# Substitutions in a minibinder against Enterococcus SecB

The binder covered a phenylalanine-rich strand edge and the neighbouring helical surface of SecB, a protein-export chaperone from Enterococcus. All structures and binding effects described here came from computation rather than experiment.

Target sequence: MVKGPVIYLDGYNINEIKYNTKEEPENVVSTGDPEFSFTFGFTKDLKNALVTMNVDFFEEENARRVFVSISGNFTIPESEYSMKEIQVFVAQNGSAMLFPYLRSIVSVITTLDGPSAIVLPTLNMIDELSKYQPKDPSES

Starting binder, 87 residues: ELVLEYRVTAPLGPESRIRVTRIVLDGGSEITLEATVDLDDDDFDIELELPDVESDDDDDDDDDIEEAIETMLAMLRIFARFARAFQ

The two are predicted to dock like this:
């Protein structure tokens, strides 16, 4: 179970969107399975974090290559959590907070084209970890 | 401003290789962990790829590396479960 301070997403930016239906698959990384990458940057005082999230995939049915990169700035309030706890919490919760924007961007871009929209699945990572939340001691 | 960065690569599919890299941005060390994740089971096969650390008996470096590895392992487990969400 990952615990940490309440972090605040101060805003996000789109770094890059690539949408291509006319190139041959020389740039295809996989046969339809997406590749995600994440970058978690921290300031020395751990008061701020920058989360960058990328998705890259090729939809074979409609020959669509999609790449989206976004970054979110997070404020980390002062707390008694350790550096490790804060960094791990930002990786988990910062990603969970930013992922819906990435999902929305992919959906919007692909919906504007003639083929059916591509919708990334809902992020379930926090749900899986929540199955092991500590119980209140009142249940002794 | 940023002094430390973690990079996670998660190609998704029936077998996912999760790679976690920790980078000290001010010219420091770089550490990489890589794991093969079986998304049908709760088990993970982890391969640790430590850098060639040229060490002159620096005990402080050893403690920092151990904490970094623990942090990276925690991130690896998070993103292995992220990969399951895409099954």

The binder's first strand and adjoining loop made backbone hydrogen bonds along SecB from Pro34 to Phe42. Its helix lay against that strand's aromatic side chains and target helical residues from Lys84 to Phe99. All substitutions were in the binder, and the starting design was the first running best.

## Round 1

Val8Met, Gly13Glu, Ser55Glu and Phe86Met were combined. Val8 had touched target Phe38, and Phe86 target Phe36, Phe99 and Pro121. Predicted affinity was essentially unchanged, and the set was not kept. Met8 reached target Phe40, while Met86 retained target Phe36 and Phe99, suggesting that flexible hydrophobic side chains could serve at both positions.

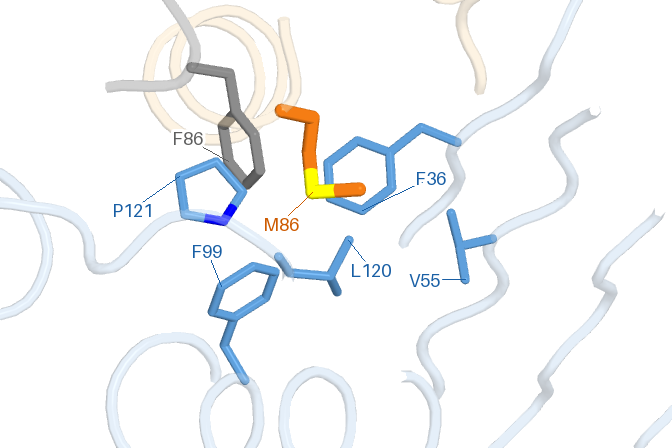
Phe86Met near target Phe36, Phe99 and Leu120, with the old side chain gray, the new one orange and target residues blue. Throughout, dashed lines are the polar contacts of just the one model drawn; only those that persist from model to model count as bonds in the text.

## Round 2

Val3Trp, Ile78His and Phe79Met replaced residues touching, respectively, target Lys44, Gln92 and a patch including Phe38 and Phe40. Predicted binding held level, leaving the running best in place. Trp3 added target Thr43 and Met83, His78 hydrogen-bonded to target Ser95, and Met79 shifted toward target Phe36. Gains and losses may have cancelled.

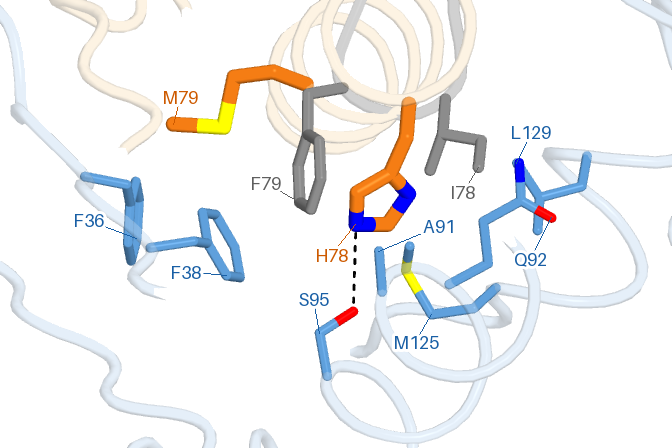
Phe79Met and Ile78His with target Phe36, Phe38, Gln92 and Ser95.

## Round 3

Leu2Phe and Gly13Tyr accompanied Tyr6Phe. Tyr6 had rested against target Phe40 and Phe42 and hydrogen-bonded to target Gln87. Predicted affinity was lower. Phe6 preserved the ring contacts and the other two residues gained packing, so the missing hydroxyl bond was a plausible, though not isolated, cause.

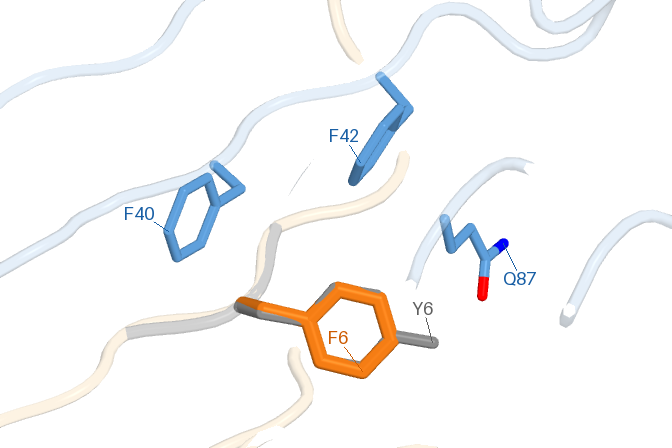
Tyr6Phe beside target Phe40, Phe42 and Gln87.

## Round 4

Val8Ile, Pro11Glu and Gly13Ser altered residues beside target Phe38, Glu35 and Asp33, respectively. With predicted binding about the same, none was retained. Ile8 added contact with target Phe40, perhaps offsetting the like charge that Glu11 brought close to target Glu35.

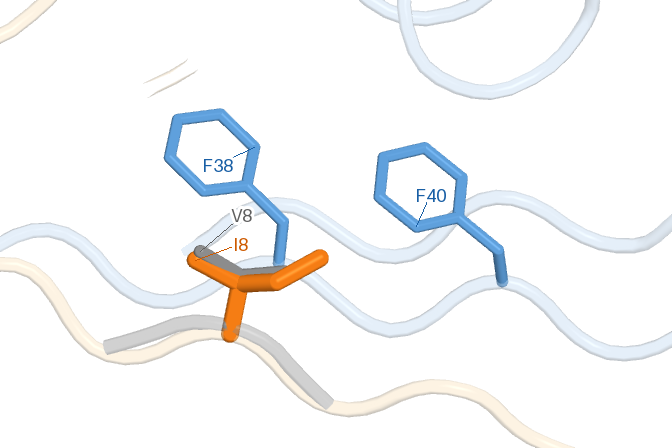
Val8Ile with target Phe38 and Phe40.

## Round 5

This round introduced Glu1Asn, Glu67Arg and Phe82Lys. Phe82 had nestled among target Phe36, Phe38, Phe99, Leu123 and Met125. Predicted binding was much weaker. Lys82 lost those contacts and only grazed target Glu128, probably because a charged side chain was poorly suited to the hydrophobic cluster.

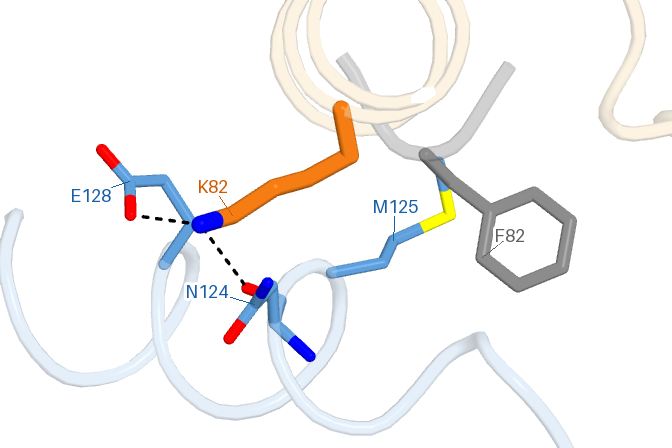
Phe82Lys near target Met125 and Glu128, with the old binder superimposed on the new pose.

## Round 6

Leu4Phe, Leu12Phe and Glu70Lys were tested together. The leucines had made backbone bonds to target Phe42 and Pro34, and Glu70 a salt bridge to target Lys84. The variant had lower predicted affinity. Although Phe4 gained packing against target Phe42 and Gln87, the salt bridge disappeared. Charge reversal near target Lys84, or the bulkier rings, may have been responsible.

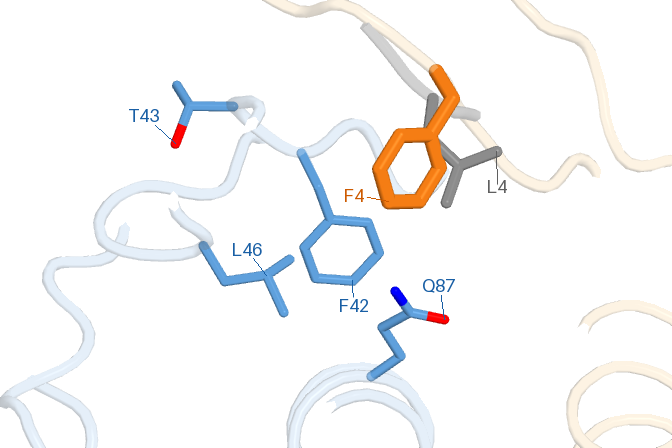
Leu4Phe beside target Phe42, Leu46 and Gln87.

## Round 7

Arg7Gln and Pro14Glu were combined with Glu70Asp. Arg7 had leaned on target Thr39, while Glu70 paired with target Lys84. Predicted affinity hardly moved, and the running best stood. Gln7 only brushed the target strand and Asp70 touched target Lys84 without a salt bridge, suggesting that neither original interaction was essential.

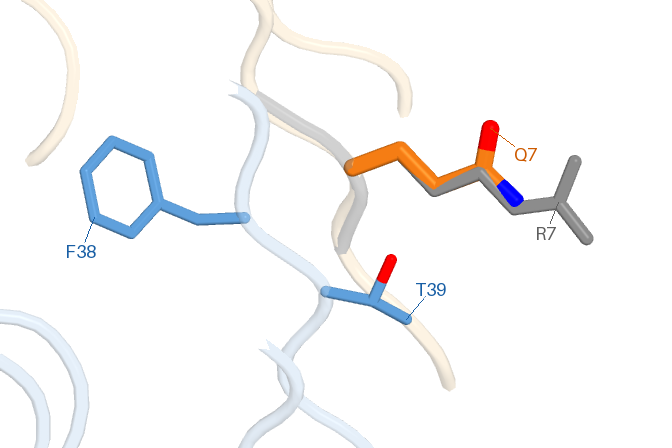
Arg7Gln near target Phe38 and Thr39.

## Round 8

Tyr6Gln, Glu70Gln and Phe82Ile replaced the partner of target Lys84 and two rings that had covered target phenylalanines. Predicted affinity was far lower. The binder could not be placed reliably, so new contacts could not be assigned. Losing aromatic packing at both ends of the strand edge was a likely explanation.

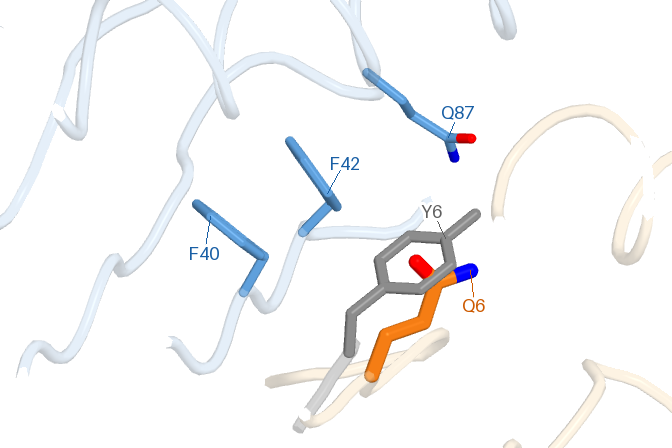
Tyr6Gln with target Phe40, Phe42 and Gln87.

## Round 9

Tyr6Ser came with Arg7Lys and Arg81Phe. Tyr6 had bridged target Phe40, Phe42 and Gln87, Arg7 had touched target Thr39, and Arg81 had skimmed target Met125 and Glu128. Much weaker binding was predicted. No dependable arrangement emerged, possibly because serine was too small to fill the space tyrosine left.

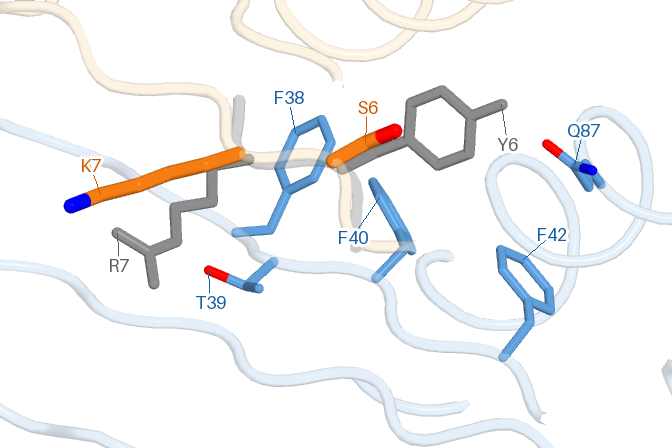
Tyr6Ser and Arg7Lys with target Thr39, Phe40, Phe42 and Gln87.

## Round 10

The substitutions were Leu2Val, Leu4Ala, Ile78Met and Phe86Tyr. Leu2 had covered target Gly41, Phe42 and Leu50, and Phe86 target Phe36, Phe99 and Pro121. Predicted affinity was sharply lower. Val2 retained only target Gly41, Met78 added target Leu129, and Tyr86 exchanged target Phe99 for Pro34 and Leu123. Trimming both leucines or shifting the ring could have contributed.

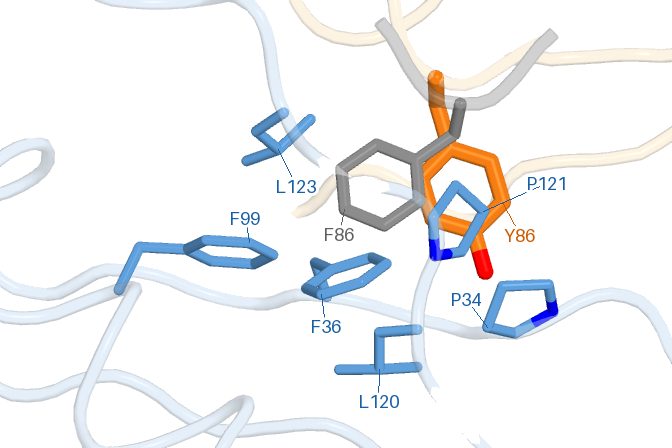
Phe86Tyr among target Pro34, Phe36, Phe99 and Leu123.

## Round 11

Glu5Arg, Tyr6Phe and Phe79Leu were made together. Glu5 had touched target Thr39, Tyr6 had bonded to target Gln87, and Phe79 had contacted target Phe38, Phe40, Ala91 and Ser95. The result was far weaker predicted binding. The binder's position was uncertain, but a smaller residue at 79 may have compounded the loss of the tyrosine hydroxyl.

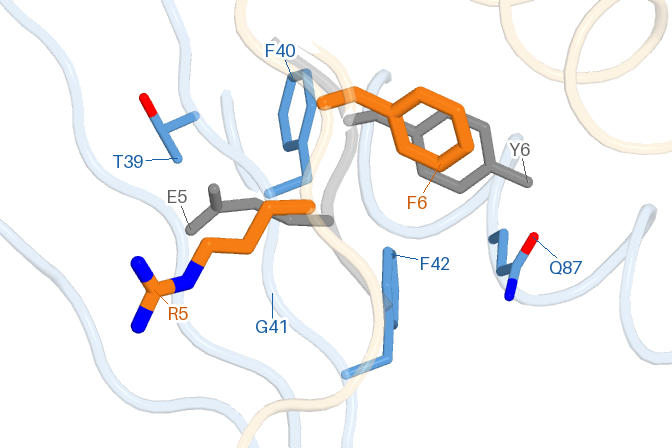
Tyr6Phe and Glu5Arg with target Thr39, Phe40 and Gln87.

## Round 12

Leu2Ile, Pro11Arg and Phe86Gln changed residues lying against target Phe42, Glu35 and Phe36, respectively. Predicted affinity was higher, and this variant became the running best. Arg11 formed a salt bridge with target Glu35, Gln86 hydrogen-bonded to the backbone of target Pro121, and Ile2 lost target Leu50. The unchanged Arg81 also paired with target Glu128. The added polar interactions probably helped, although their contributions were not separated.

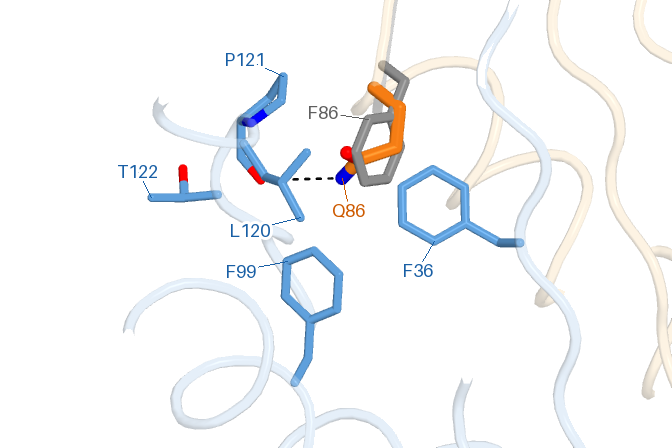
Phe86Gln beside target Phe36, Phe99 and Pro121.

## Round 13

Glu1Ile, Ile2Met, Tyr6Glu and Gln86Arg were applied to the new running best, in which Tyr6 bonded to target Gln87 and Gln86 to target Pro121. Predicted binding was greatly weakened. The model gave no trustworthy placement; a carboxylate would presumably be unfavorable against target Phe40 and Phe42.

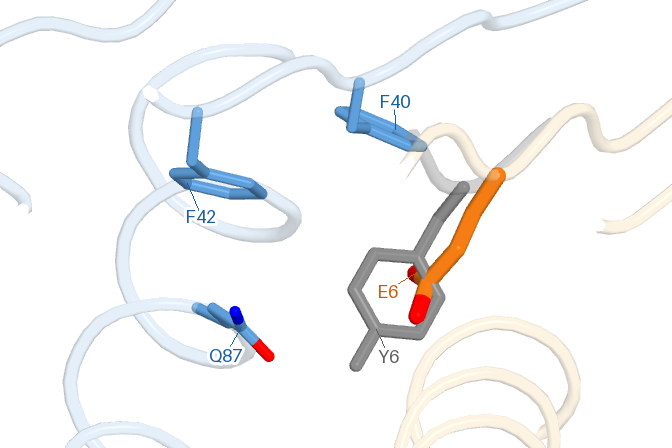
Tyr6Glu with target Phe40, Phe42 and Gln87.

## Round 14

Leu4Ala, Tyr6Gly, Asp42Lys and Arg81Tyr followed. Leu4 and Tyr6 had paired with the backbone of target Phe42 and Phe40, and Arg81 with the charge of target Glu128. Far lower affinity was predicted. The geometry of the complex was unresolved, but glycine removed the ring and may also have destabilized the binder strand.

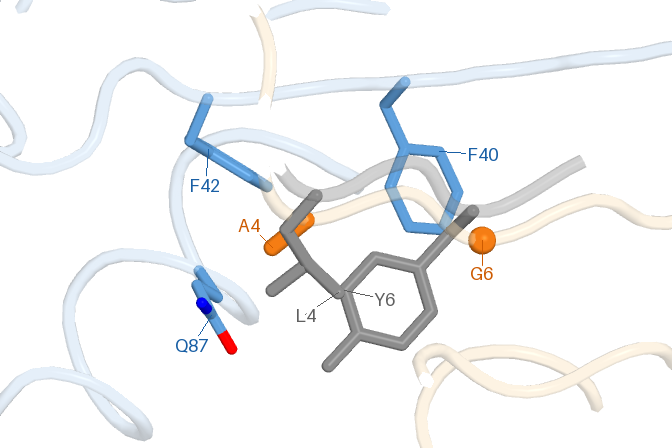
Tyr6Gly and Leu4Ala with target Phe40, Phe42 and Gln87.

## Round 15

Leu4Phe and Arg81Met accompanied Phe79Gln. Phe79 had spanned target Phe38 and Phe40, and Arg81 had paired with target Glu128. Predicted binding became much weaker. Phe4 gained packing against target Phe42, Leu46 and Gln87, but Gln79 kept only target Phe38 and the salt bridge vanished. Placing a polar amide among aromatic rings was probably costly.

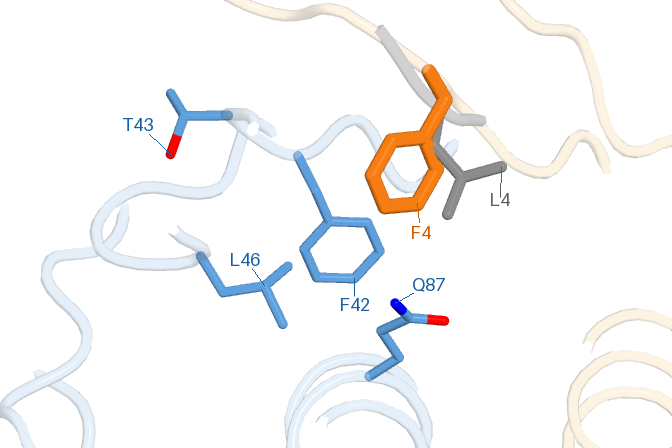
Leu4Phe near target Phe42, Leu46 and Gln87.

## Round 16

Arg7Ala, Glu67Asp and Glu70Gln altered two residues with marginal target contact and the salt-bridge partner of target Lys84. Predicted affinity was comparable, so the set was not adopted. Gln70 scarcely reached target Lys84, and Arg81 parted from target Glu128, implying that both salt bridges were dispensable.

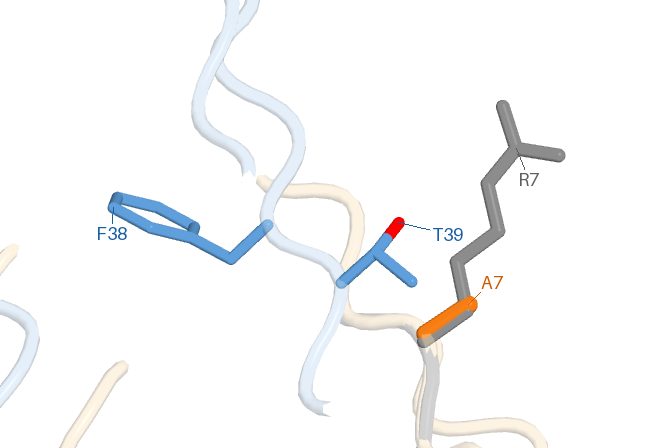
Arg7Ala beside target Phe38 and Thr39.

## Round 17

Thr9Ser, Asp26Glu, Glu70Asp and Ala83Leu were combined. Thr9 had touched target Ser37 and Glu70 target Lys84, while the others lacked persistent target contact. Predicted binding was stronger, and all four entered the running best. Ser9 hydrogen-bonded to target Glu35, Leu83 grazed target Phe36, and Asp70 made no salt bridge. The new bond or the added hydrophobic bulk may have helped, but the contacts explained the gain only partly.

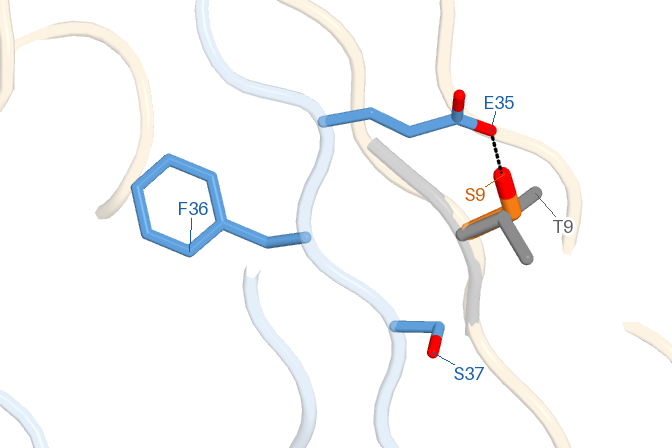
Thr9Ser with target Glu35, Phe36 and Ser37.

## Round 18

Ile2Val, Glu5Arg, Ala10Tyr and Phe82Met were introduced. Ala10 had offered only backbone bonding to target Phe36, whereas Phe82 had sat against target Phe36, Phe38 and Phe99. Predicted affinity came out lower. Tyr10 now lay on target Phe36 and Phe38, while Met82 turned toward target Leu123, Asn124 and Met125. The new ring apparently did not compensate for the one removed.

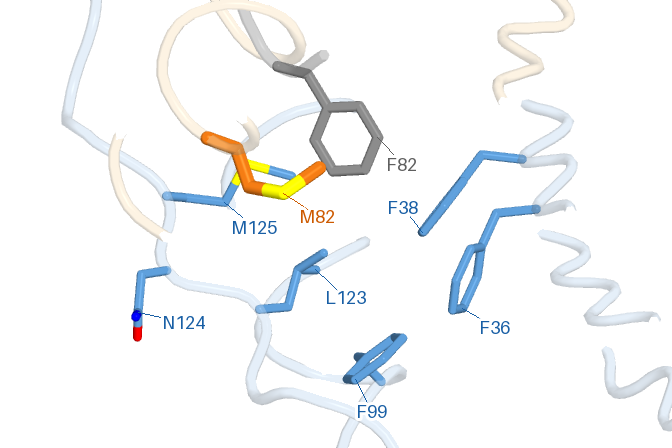
Phe82Met among target Phe36, Phe38, Phe99 and Met125.

## Overall best design

The best design came from round 17. It carried Leu2Ile, Pro11Arg and Phe86Gln from round 12, together with Thr9Ser, Asp26Glu, Glu70Asp and Ala83Leu. Its predicted affinity was higher than that of the starting design, and its interface was modelled with confidence.

Final sequence: EIVLEYRVSARLGPESRIRVTRIVLEGGSEITLEATVDLDDDDFDIELELPDVESDDDDDDDDDIEEAIDTMLAMLRIFARFLRAQQ

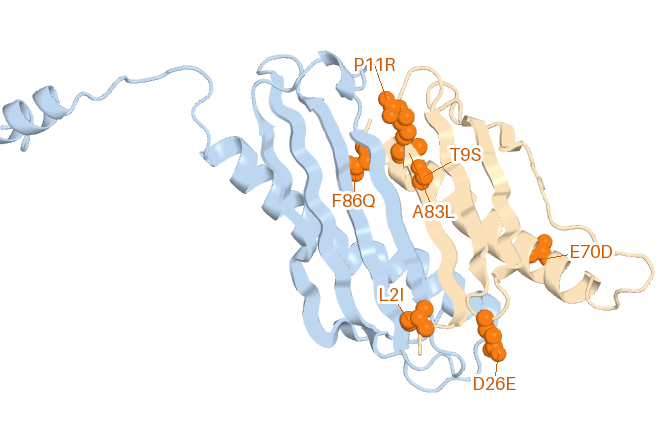
The final complex, with SecB pale blue, the binder pale orange and side chains differing from the start as orange spheres.

## What the predictions favored

The predictions favored a binder strand paired along target Pro34 to Phe42, with aromatic side chains covering the target's phenylalanines. Binder Tyr6 supplied both a ring and a hydrogen bond to target Gln87, and binder Phe82 met target Phe36, Phe38 and Phe99. Every set that replaced either had weaker predicted binding, although neither was changed alone. Binder position 79 appeared to need a large hydrophobic residue, phenylalanine or possibly methionine.

At the margins, the favored sets placed binder Ser9 and Arg11 near target Glu35, and binder Gln86 near target Phe36. The Arg11 salt bridge and Gln86 hydrogen bond did not persist in the final model, so their importance remained uncertain. Binder positions 7, 8 and 70 tolerated several replacements. The predictions argued against small or charged residues in place of the central rings, glutamine at binder position 6 or 79 and, more tentatively, valine at position 2, replacement of Leu4, or a positive charge facing target Lys84.